# Substitutions in an antibody against a Lactobacillaceae transposase

The target is a Lactobacillaceae transposase, possibly a single domain of it: MMDLRKSLPEYELLQTIPGIGSSTAIRLISELGDMRRFNTRQQLNSYVGIDTTEVDSGDHQSARHITKHGNPHARRILYWTVILMINPQMRNNHIRDAYEKRREASSSKKKLIVRQMDRLIKTILYLIKTNQPYSYELAPQSK

The starting antibody Fv, numbered sequentially along each chain: VH: QVQLVQSGAEVKKPGASVKVSCKASGYTFTDYYMHWVRQAPGQGLEWMGYINPKKGSTKYNEKFKGKATMTSDTSASTAYMELSSLRSDDTAVYYCAREGKRRVGLDYWGQGTTVTVSS VL: DIVMTQSPSTLSASVGDRVTITCKASQSIARSLAWYQQKPGKAPKLLISDASRLRSGVPSRFSGSGSGTEFTLTISSLQPDDFATYFCQQYNMTPETFGQGTKLEIK

Backbone model:
């Protein structure tokens, strides 16, 4: 039986990212829905339940920034994708580069991983909104 | 087939220095961080820090800053740790240990190098 | 620094017993915890990472659980080869820290 999620453009685009295969792409689409509805990465961060803008962001008018009601399944998928991307044997990617660049200055692994999840979310939104495949050569310019 | 082979035991006097080597084989040396861990006689394990062999960058436990210097030689697939201004309480077994895949845990360990500091 | 406290410090048990070793962190380390086995005169051996991920080649009688501040290592049916000292290690925050160890002895 054909899975209709495989007909979506994000199905192929997500799989261009190191660490995202067909199963992971389907699970992300199932959890996030139409990703183009997110206008900013902060909105997607809130939906997933990661808070990189601090709890005191000053945006008192939007309940969409409440992270404690996030999607734990999407959050888990993105977390493990980051773990796969930073593996020394993974093909080259900007997430591993950023992790290694910042690790020696960071005292907290959890905070460092969450920052990479934020960076991955930025990457995903960029690919989806531009309909462009992942490119390691261009990734530093899209940060 | 991953193997970490450390240099032999050392006996030193207070005030001297020692440089312990850790030769890696069976994997791409520059892909994995190398950690150093010490164990004083009859004591537990104490994390000293790590080196990224690809860049030569390091992170030290503050307790060992100024005492330990970690370096590597990528052409020899060898990590080094130098201990300076040795004191009797530096007497311990010193291990190199490779950081595992997924950046978690220390999955392969050298056999340890005993450094004894006595007057 | 995060203090890792193991209990008990020494555990006497017989072959075939089920044993549990506890490790408590002074603050949350999420699931960033490893367990090691060390025999006298030998380097530590990684058993478990990420609180519950068993390393390839480690017998299935070993298991780990927990998150946040409390973690356990369980040996479901103790074998003669299991008498050793066990350490937990957190790697969520630098400096990384080890528990003081639990010596598992023959009763």

All structures and binding effects here are computed, and would need to be confirmed by experiment.

## Heavy-chain tyrosine 33 to arginine and threonine 58 to arginine

Problem: What happens when arginines replace heavy-chain Tyr33 in CDR-H1 and Thr58 in CDR-H2?

Solution: The mutant is far less likely to bind, by the model. Tyr33 rests against the target's Arg103 and hydrogen-bonds to its Glu104, while Thr58 makes no lasting contact. The mutant cannot be placed reliably. Repulsion from the target's Arg103 may contribute, but the two substitutions are not separated.

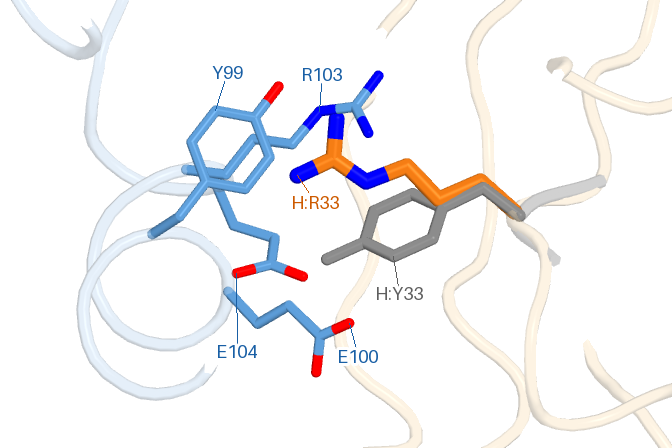
Heavy-chain tyrosine 33 to arginine, overlaid on the earlier pose, with the old side chain gray, the new one orange, and target Tyr99, Glu100, Arg103 and Glu104 blue. Each close-up shows one of several predicted models, with close polar atoms joined by dashes; some don't hold up in repeat predictions, and the text doesn't count them.

## Heavy-chain serine 57 to alanine

Problem: What does removing a hydroxyl do at heavy-chain position 57 in CDR-H2?

Solution: It is predicted to improve binding. Ser57 hydrogen-bonds to the target's Glu104, whereas alanine packs against it. Heavy-chain Lys55 gains a salt bridge to that glutamate, which may more than repay the lost bond. Light-chain Met93 also meets target Ser107, while light-chain Asn92 loses a bond to target Lys110. This mutant becomes the working design.

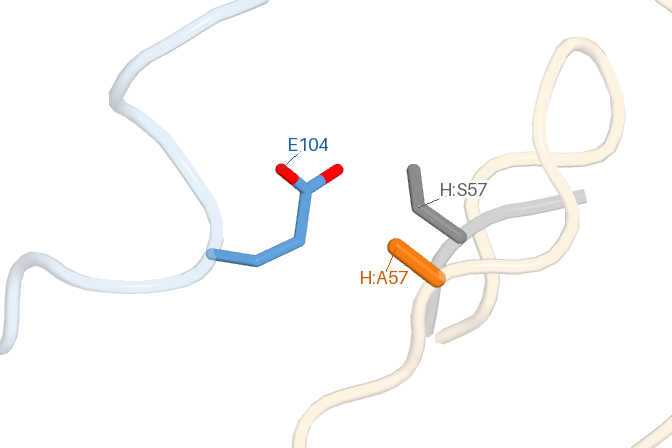
Heavy-chain serine 57 to alanine, beside target Glu104.

## Heavy-chain lysine 54 to histidine and light-chain aspartate 50 to serine

Problem: How does the antibody fare with histidine for Lys54 in CDR-H2 and serine for Asp50 in CDR-L2?

Solution: The modelled interaction gets much weaker. Heavy-chain Lys54 forms a salt bridge with target Glu100, which a shorter, mostly neutral histidine probably cannot sustain. Light-chain Asp50 only grazes target Trp80. No dependable complex emerges, and either substitution could be responsible.

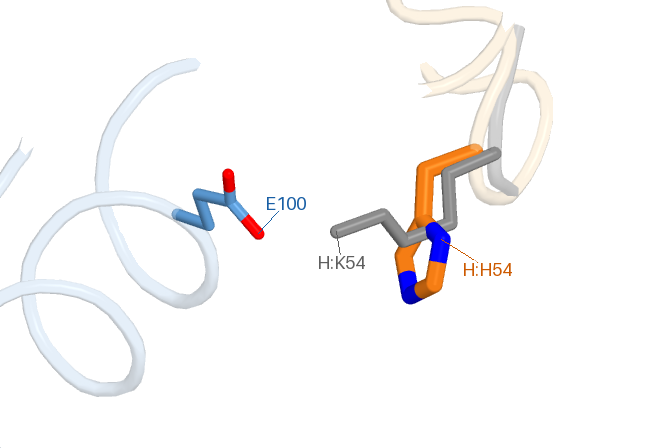
Heavy-chain lysine 54 to histidine, overlaid on the earlier pose near target Glu100.

## Heavy-chain alanine 57 to serine and glutamate 99 to arginine

Problem: Suppose heavy-chain Ser57 returns while Glu99 in CDR-H3 becomes arginine. What follows?

Solution: The pair is computed to be strongly unfavorable. In the working design, Ala57 touches target Glu104 and Glu99 forms a salt bridge with target Arg103; the mutant has no clear binding arrangement. Since the starting antibody accommodates Ser57, the evidence points to the charge reversal, which would set two arginines against each other.

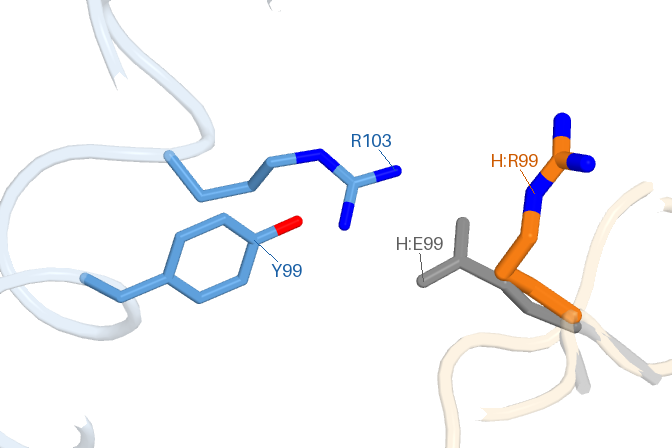
Heavy-chain glutamate 99 to arginine, overlaid on the earlier pose near target Tyr99 and Arg103.

## Heavy-chain lysine 59 to histidine

Problem: What changes when histidine replaces heavy-chain Lys59 in CDR-H2?

Solution: Predicted binding stays about the same. Both residues lie against target Glu104 and hydrogen-bond to its backbone. A bond to the backbone of target Ser106 disappears, while heavy-chain Tyr50 gains contact with Glu104. A full positive charge seems unnecessary here, but the working design keeps lysine.

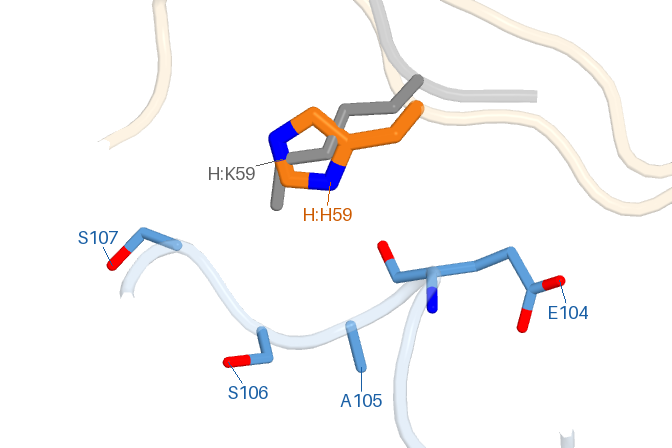
Heavy-chain lysine 59 to histidine, with target Glu104 through Ser107.

## Heavy-chain arginine 103 to aspartate

Problem: What comes of reversing the charge at heavy-chain position 103 in CDR-H3?

Solution: This is predicted to impair binding severely. The arginine lies against the target's Ile86, Pro88 and Tyr99, forms a salt bridge with its Glu100, and makes backbone-mediated hydrogen bonds with its Ile86 and Lys109. It also sits near like charges, target Arg96 and Arg103. Aspartate might seem to suit those neighbors, yet it holds no stable contact, perhaps because it is too short. Heavy-chain Lys101 newly touches target Asn87 without making up the loss.

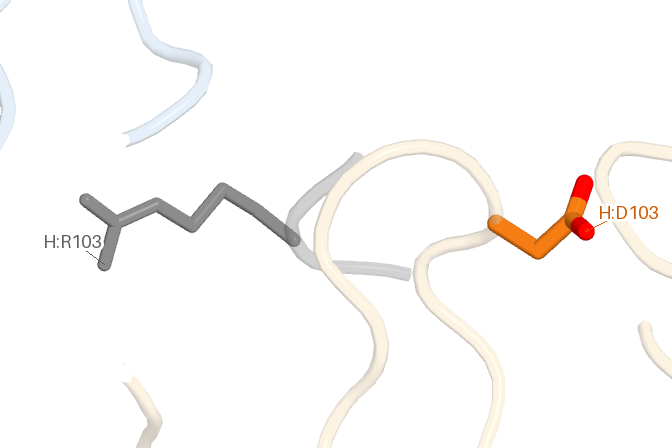
Heavy-chain arginine 103 to aspartate, with the earlier binder overlaid on the new pose.

## Heavy-chain lysine 101 to arginine

Problem: Does it matter which positive residue occupies heavy-chain position 101 in CDR-H3?

Solution: The substitution is computed to be about neutral. Both side chains merely skim the target's Asn87, Pro88 and Gln89, so arginine apparently adds little. Heavy-chain Arg102 loses contact with target Trp80 at no evident cost. Lys101 stays.

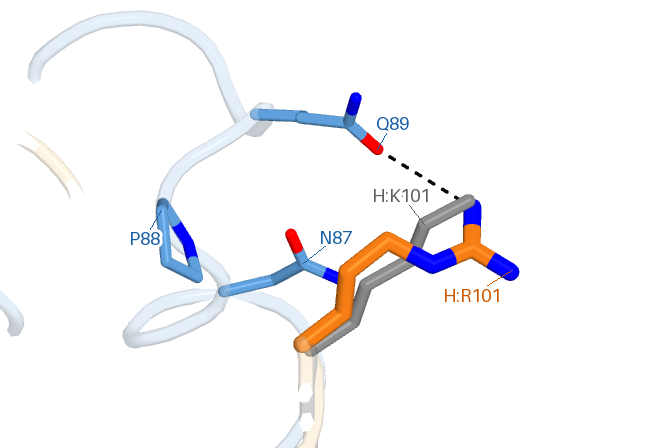
Heavy-chain lysine 101 to arginine, beside target Asn87, Pro88 and Gln89.

## Light-chain aspartate 50 to asparagine

Problem: What if light-chain Asp50 keeps its shape but gives up its charge?

Solution: By the model, binding becomes far less likely, and no reliable placement is found. Asp50 only brushes target Trp80, so its contacts do not explain this. Longer-range attraction to the target's basic residues is one possibility, consistent with the earlier mutant carrying serine here.

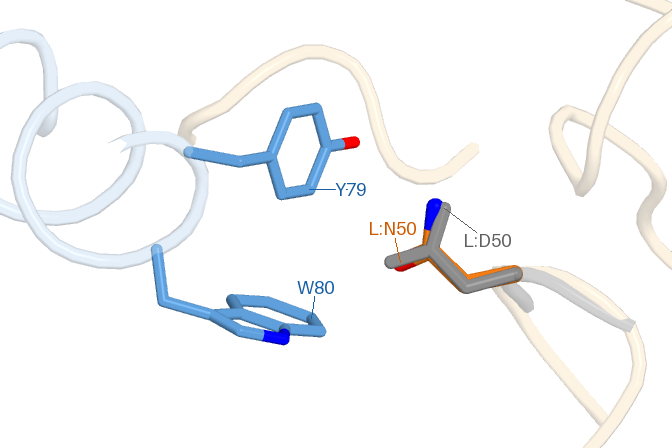
Light-chain aspartate 50 to asparagine, overlaid on the earlier pose near target Tyr79 and Trp80.

## Heavy-chain arginine 103 to tryptophan and light-chain asparagine 92 to aspartate

Problem: What happens with tryptophan at heavy-chain 103 and aspartate at light-chain 92 in CDR-L3?

Solution: The modelled interaction gets stronger. Trp103 gives up arginine's salt bridge and packs instead against the target's Arg103, Ser108, Lys109 and Leu112, keeping the backbone bond to Lys109. Light-chain Asp92, like asparagine, pairs its backbone with that of target Lys109. Heavy-chain Tyr32, Tyr50 and Arg102 lose interactions with target Pro88, Arg103 and Trp80, respectively.

A broad, neutral ring may suit the aliphatic stems of these basic side chains, and aspartate may complement their charge. Neither substitution is tested alone, and both join Ala57 in the working design.

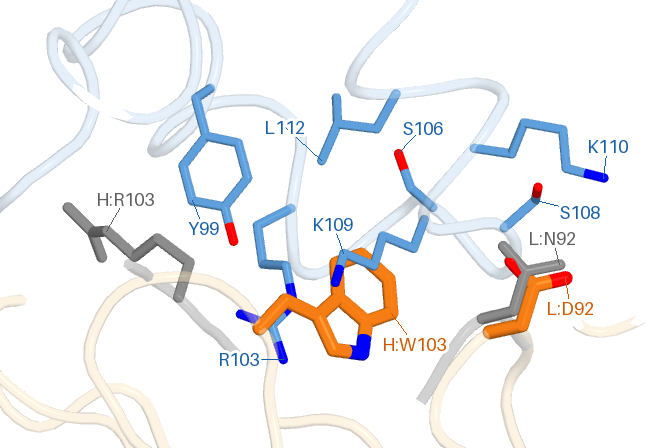
Heavy-chain arginine 103 to tryptophan and light-chain asparagine 92 to aspartate, among target residues including Arg103, Ser108, Lys109 and Leu112.

## Heavy-chain asparagine 52 to glycine

Problem: What is the effect of removing the side chain of heavy-chain Asn52 in CDR-H2?

Solution: It is computed to be highly unfavorable. Asn52 hydrogen-bonds to target Glu104, while glycine makes no lasting contact. Heavy-chain Tyr33 also loses its bond to Glu104, and heavy-chain Lys54 and Lys55 release target Glu100. Asparagine probably helps organize this polar network, which a flexible glycine may loosen.

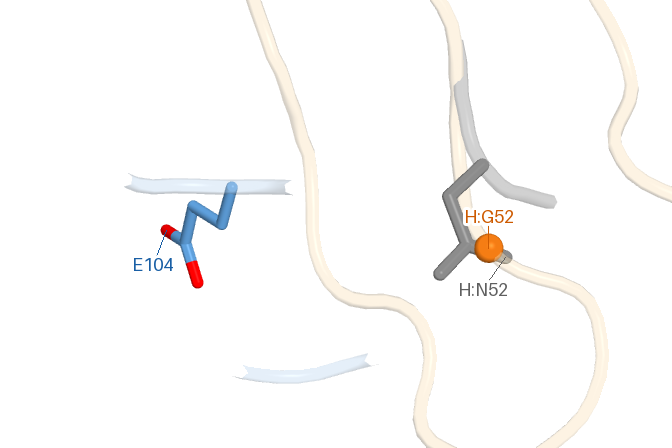
Heavy-chain asparagine 52 to glycine, beside target Glu104.

## Heavy-chain tyrosine 33 to phenylalanine and alanine 57 to leucine

Problem: How does the design respond to more hydrophobic residues at heavy-chain 33 and 57?

Solution: The pair is predicted to impair binding greatly. Phe33 still lies against target Arg103 and Glu104 but lacks the hydroxyl that bonds to Glu104. Leu57, like alanine, touches that glutamate, perhaps leaving its charge in overly nonpolar surroundings. Heavy-chain Lys54 and Lys55 lose target Glu100, and heavy-chain Asp31 loses target Pro88. New bonds elsewhere, including a salt bridge from light-chain Asp50 to target Lys109, do not compensate. Each substitution's share is unknown.

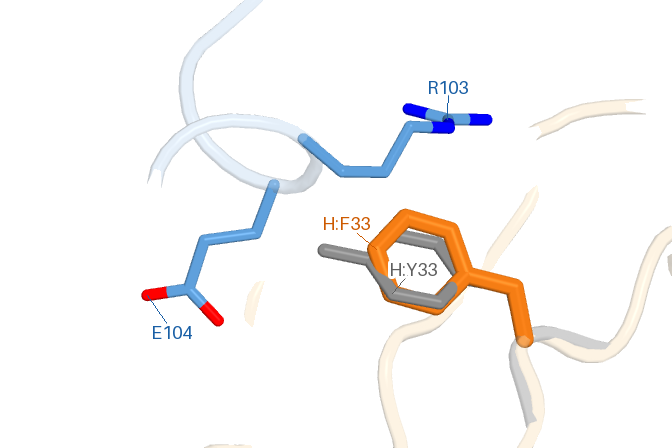
Heavy-chain tyrosine 33 to phenylalanine near target Arg103 and Glu104, with the earlier binder overlaid on the new pose.

## Heavy-chain lysine 101 to glutamate and light-chain threonine 94 to isoleucine

Problem: What results from glutamate at heavy-chain 101 together with isoleucine at light-chain 94 in CDR-L3?

Solution: This mutant is less likely to bind, by the model. In the current working design, Lys101 hydrogen-bonds to target Gln89, which glutamate only grazes. Ile94 keeps threonine's backbone bond to target Ser107 and adds packing there. Heavy-chain Tyr32 and Trp103 also gain packing. The lost bond or reversed charge may outweigh these gains, though isoleucine cannot be cleared.

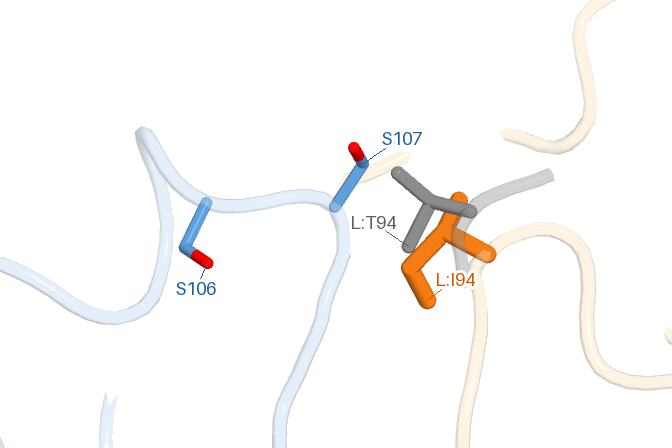
Light-chain threonine 94 to isoleucine, with target Ser106 and Ser107.

## Heavy-chain tyrosine 50 to tryptophan

Problem: What does a larger ring do at heavy-chain position 50 in CDR-H2?

Solution: The modelled interaction weakens sharply. Tyrosine rests on target Arg103, whereas tryptophan meets target Glu104. Light-chain Ser28 and Asp92 gain bonds to target Lys110, but heavy-chain Asp31 loses target Pro88, and heavy-chain Lys54 and Lys55 again lose target Glu100. The extra bulk may tilt the antibody away from these heavy-chain contacts.

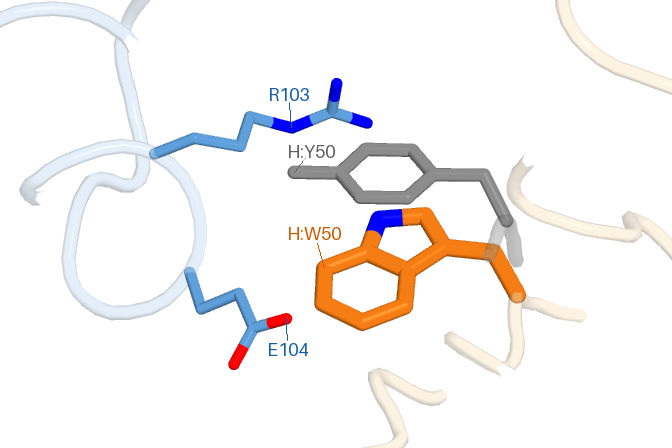
Heavy-chain tyrosine 50 to tryptophan, beside target Arg103 and Glu104.

## Heavy-chain tyrosine 50 to leucine and lysine 101 to arginine

Problem: What about leucine at heavy-chain 50, combined with arginine at 101?

Solution: The combination is computed to be very unfavorable. Tyr50 contacts target Arg103 and Lys101 bonds to target Gln89, but the mutant yields no trustworthy complex for comparison. Arg101 is tolerated in an earlier working design, so suspicion falls on leucine, which lacks tyrosine's flat aromatic face.

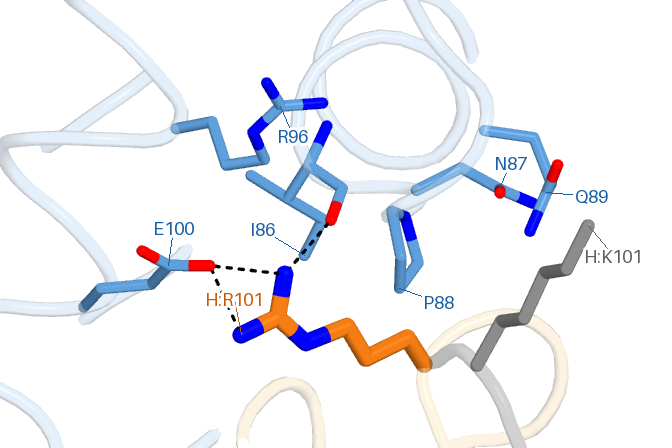
Heavy-chain lysine 101 to arginine, with target Ile86 through Gln89, Arg96 and Glu100.

## Heavy-chain arginine 102 to glutamine

Problem: What happens when neutral glutamine replaces heavy-chain Arg102 in CDR-H3?

Solution: The mutant is about as likely to bind, by the model. Arginine touches target Ile83; glutamine instead lies against target Ile86 and Tyr99, hydrogen-bonding to the latter. Heavy-chain Tyr50 gains a bond to target Arg103 and contact with target Glu104. The trade appears even, and Arg102 stays.

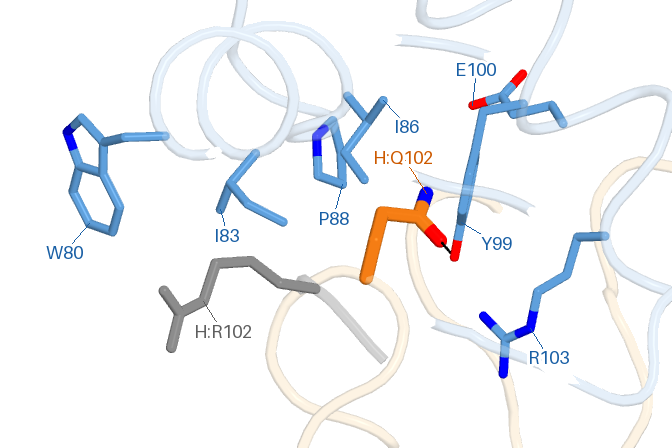
Heavy-chain arginine 102 to glutamine, among target residues including Ile83, Ile86 and Tyr99.

## The resulting design and what the target wants

The best design carries heavy-chain serine 57 to alanine, heavy-chain arginine 103 to tryptophan and light-chain asparagine 92 to aspartate. By the model, it is far more likely to bind than the starting antibody, although its interface is predicted with only moderate confidence.

Its sequence: VH: QVQLVQSGAEVKKPGASVKVSCKASGYTFTDYYMHWVRQAPGQGLEWMGYINPKKGATKYNEKFKGKATMTSDTSASTAYMELSSLRSDDTAVYYCAREGKRWVGLDYWGQGTTVTVSS VL: DIVMTQSPSTLSASVGDRVTITCKASQSIARSLAWYQQKPGKAPKLLISDASRLRSGVPSRFSGSGSGTEFTLTISSLQPDDFATYFCQQYDMTPETFGQGTKLEIK

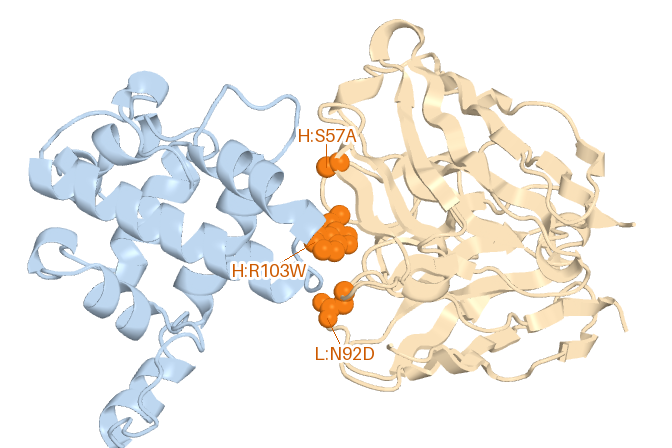
The final complex, with the target pale blue, the binder pale orange, and side chains that differ from the start as orange spheres.

The predictions favor a polar grip on the target helix bearing Glu100, Arg103 and Glu104. On the heavy chain, this means hydrogen-bond donors at 33 and 52, lysines at 54 and 55, and a small residue at 57 around the two glutamates. Heavy-chain Glu99 and Tyr50 offer the target's Arg103 an opposite charge and an aromatic face.

Along target Ser107 to Leu112, they favor a large aromatic at heavy-chain 103 together with light-chain Asp92, supported by backbone bonds from light-chain 92 and 94. Heavy-chain 59, 101 and 102 tolerate histidine, arginine and glutamine, respectively.

They argue against neutralizing light-chain Asp50, placing arginine at heavy-chain 99 or aspartate at heavy-chain 103, resizing heavy-chain Tyr50, and stripping polar partners from target Glu104. In these models, added contacts elsewhere do not make up for losing the hold of heavy-chain Lys54 and Lys55 on target Glu100.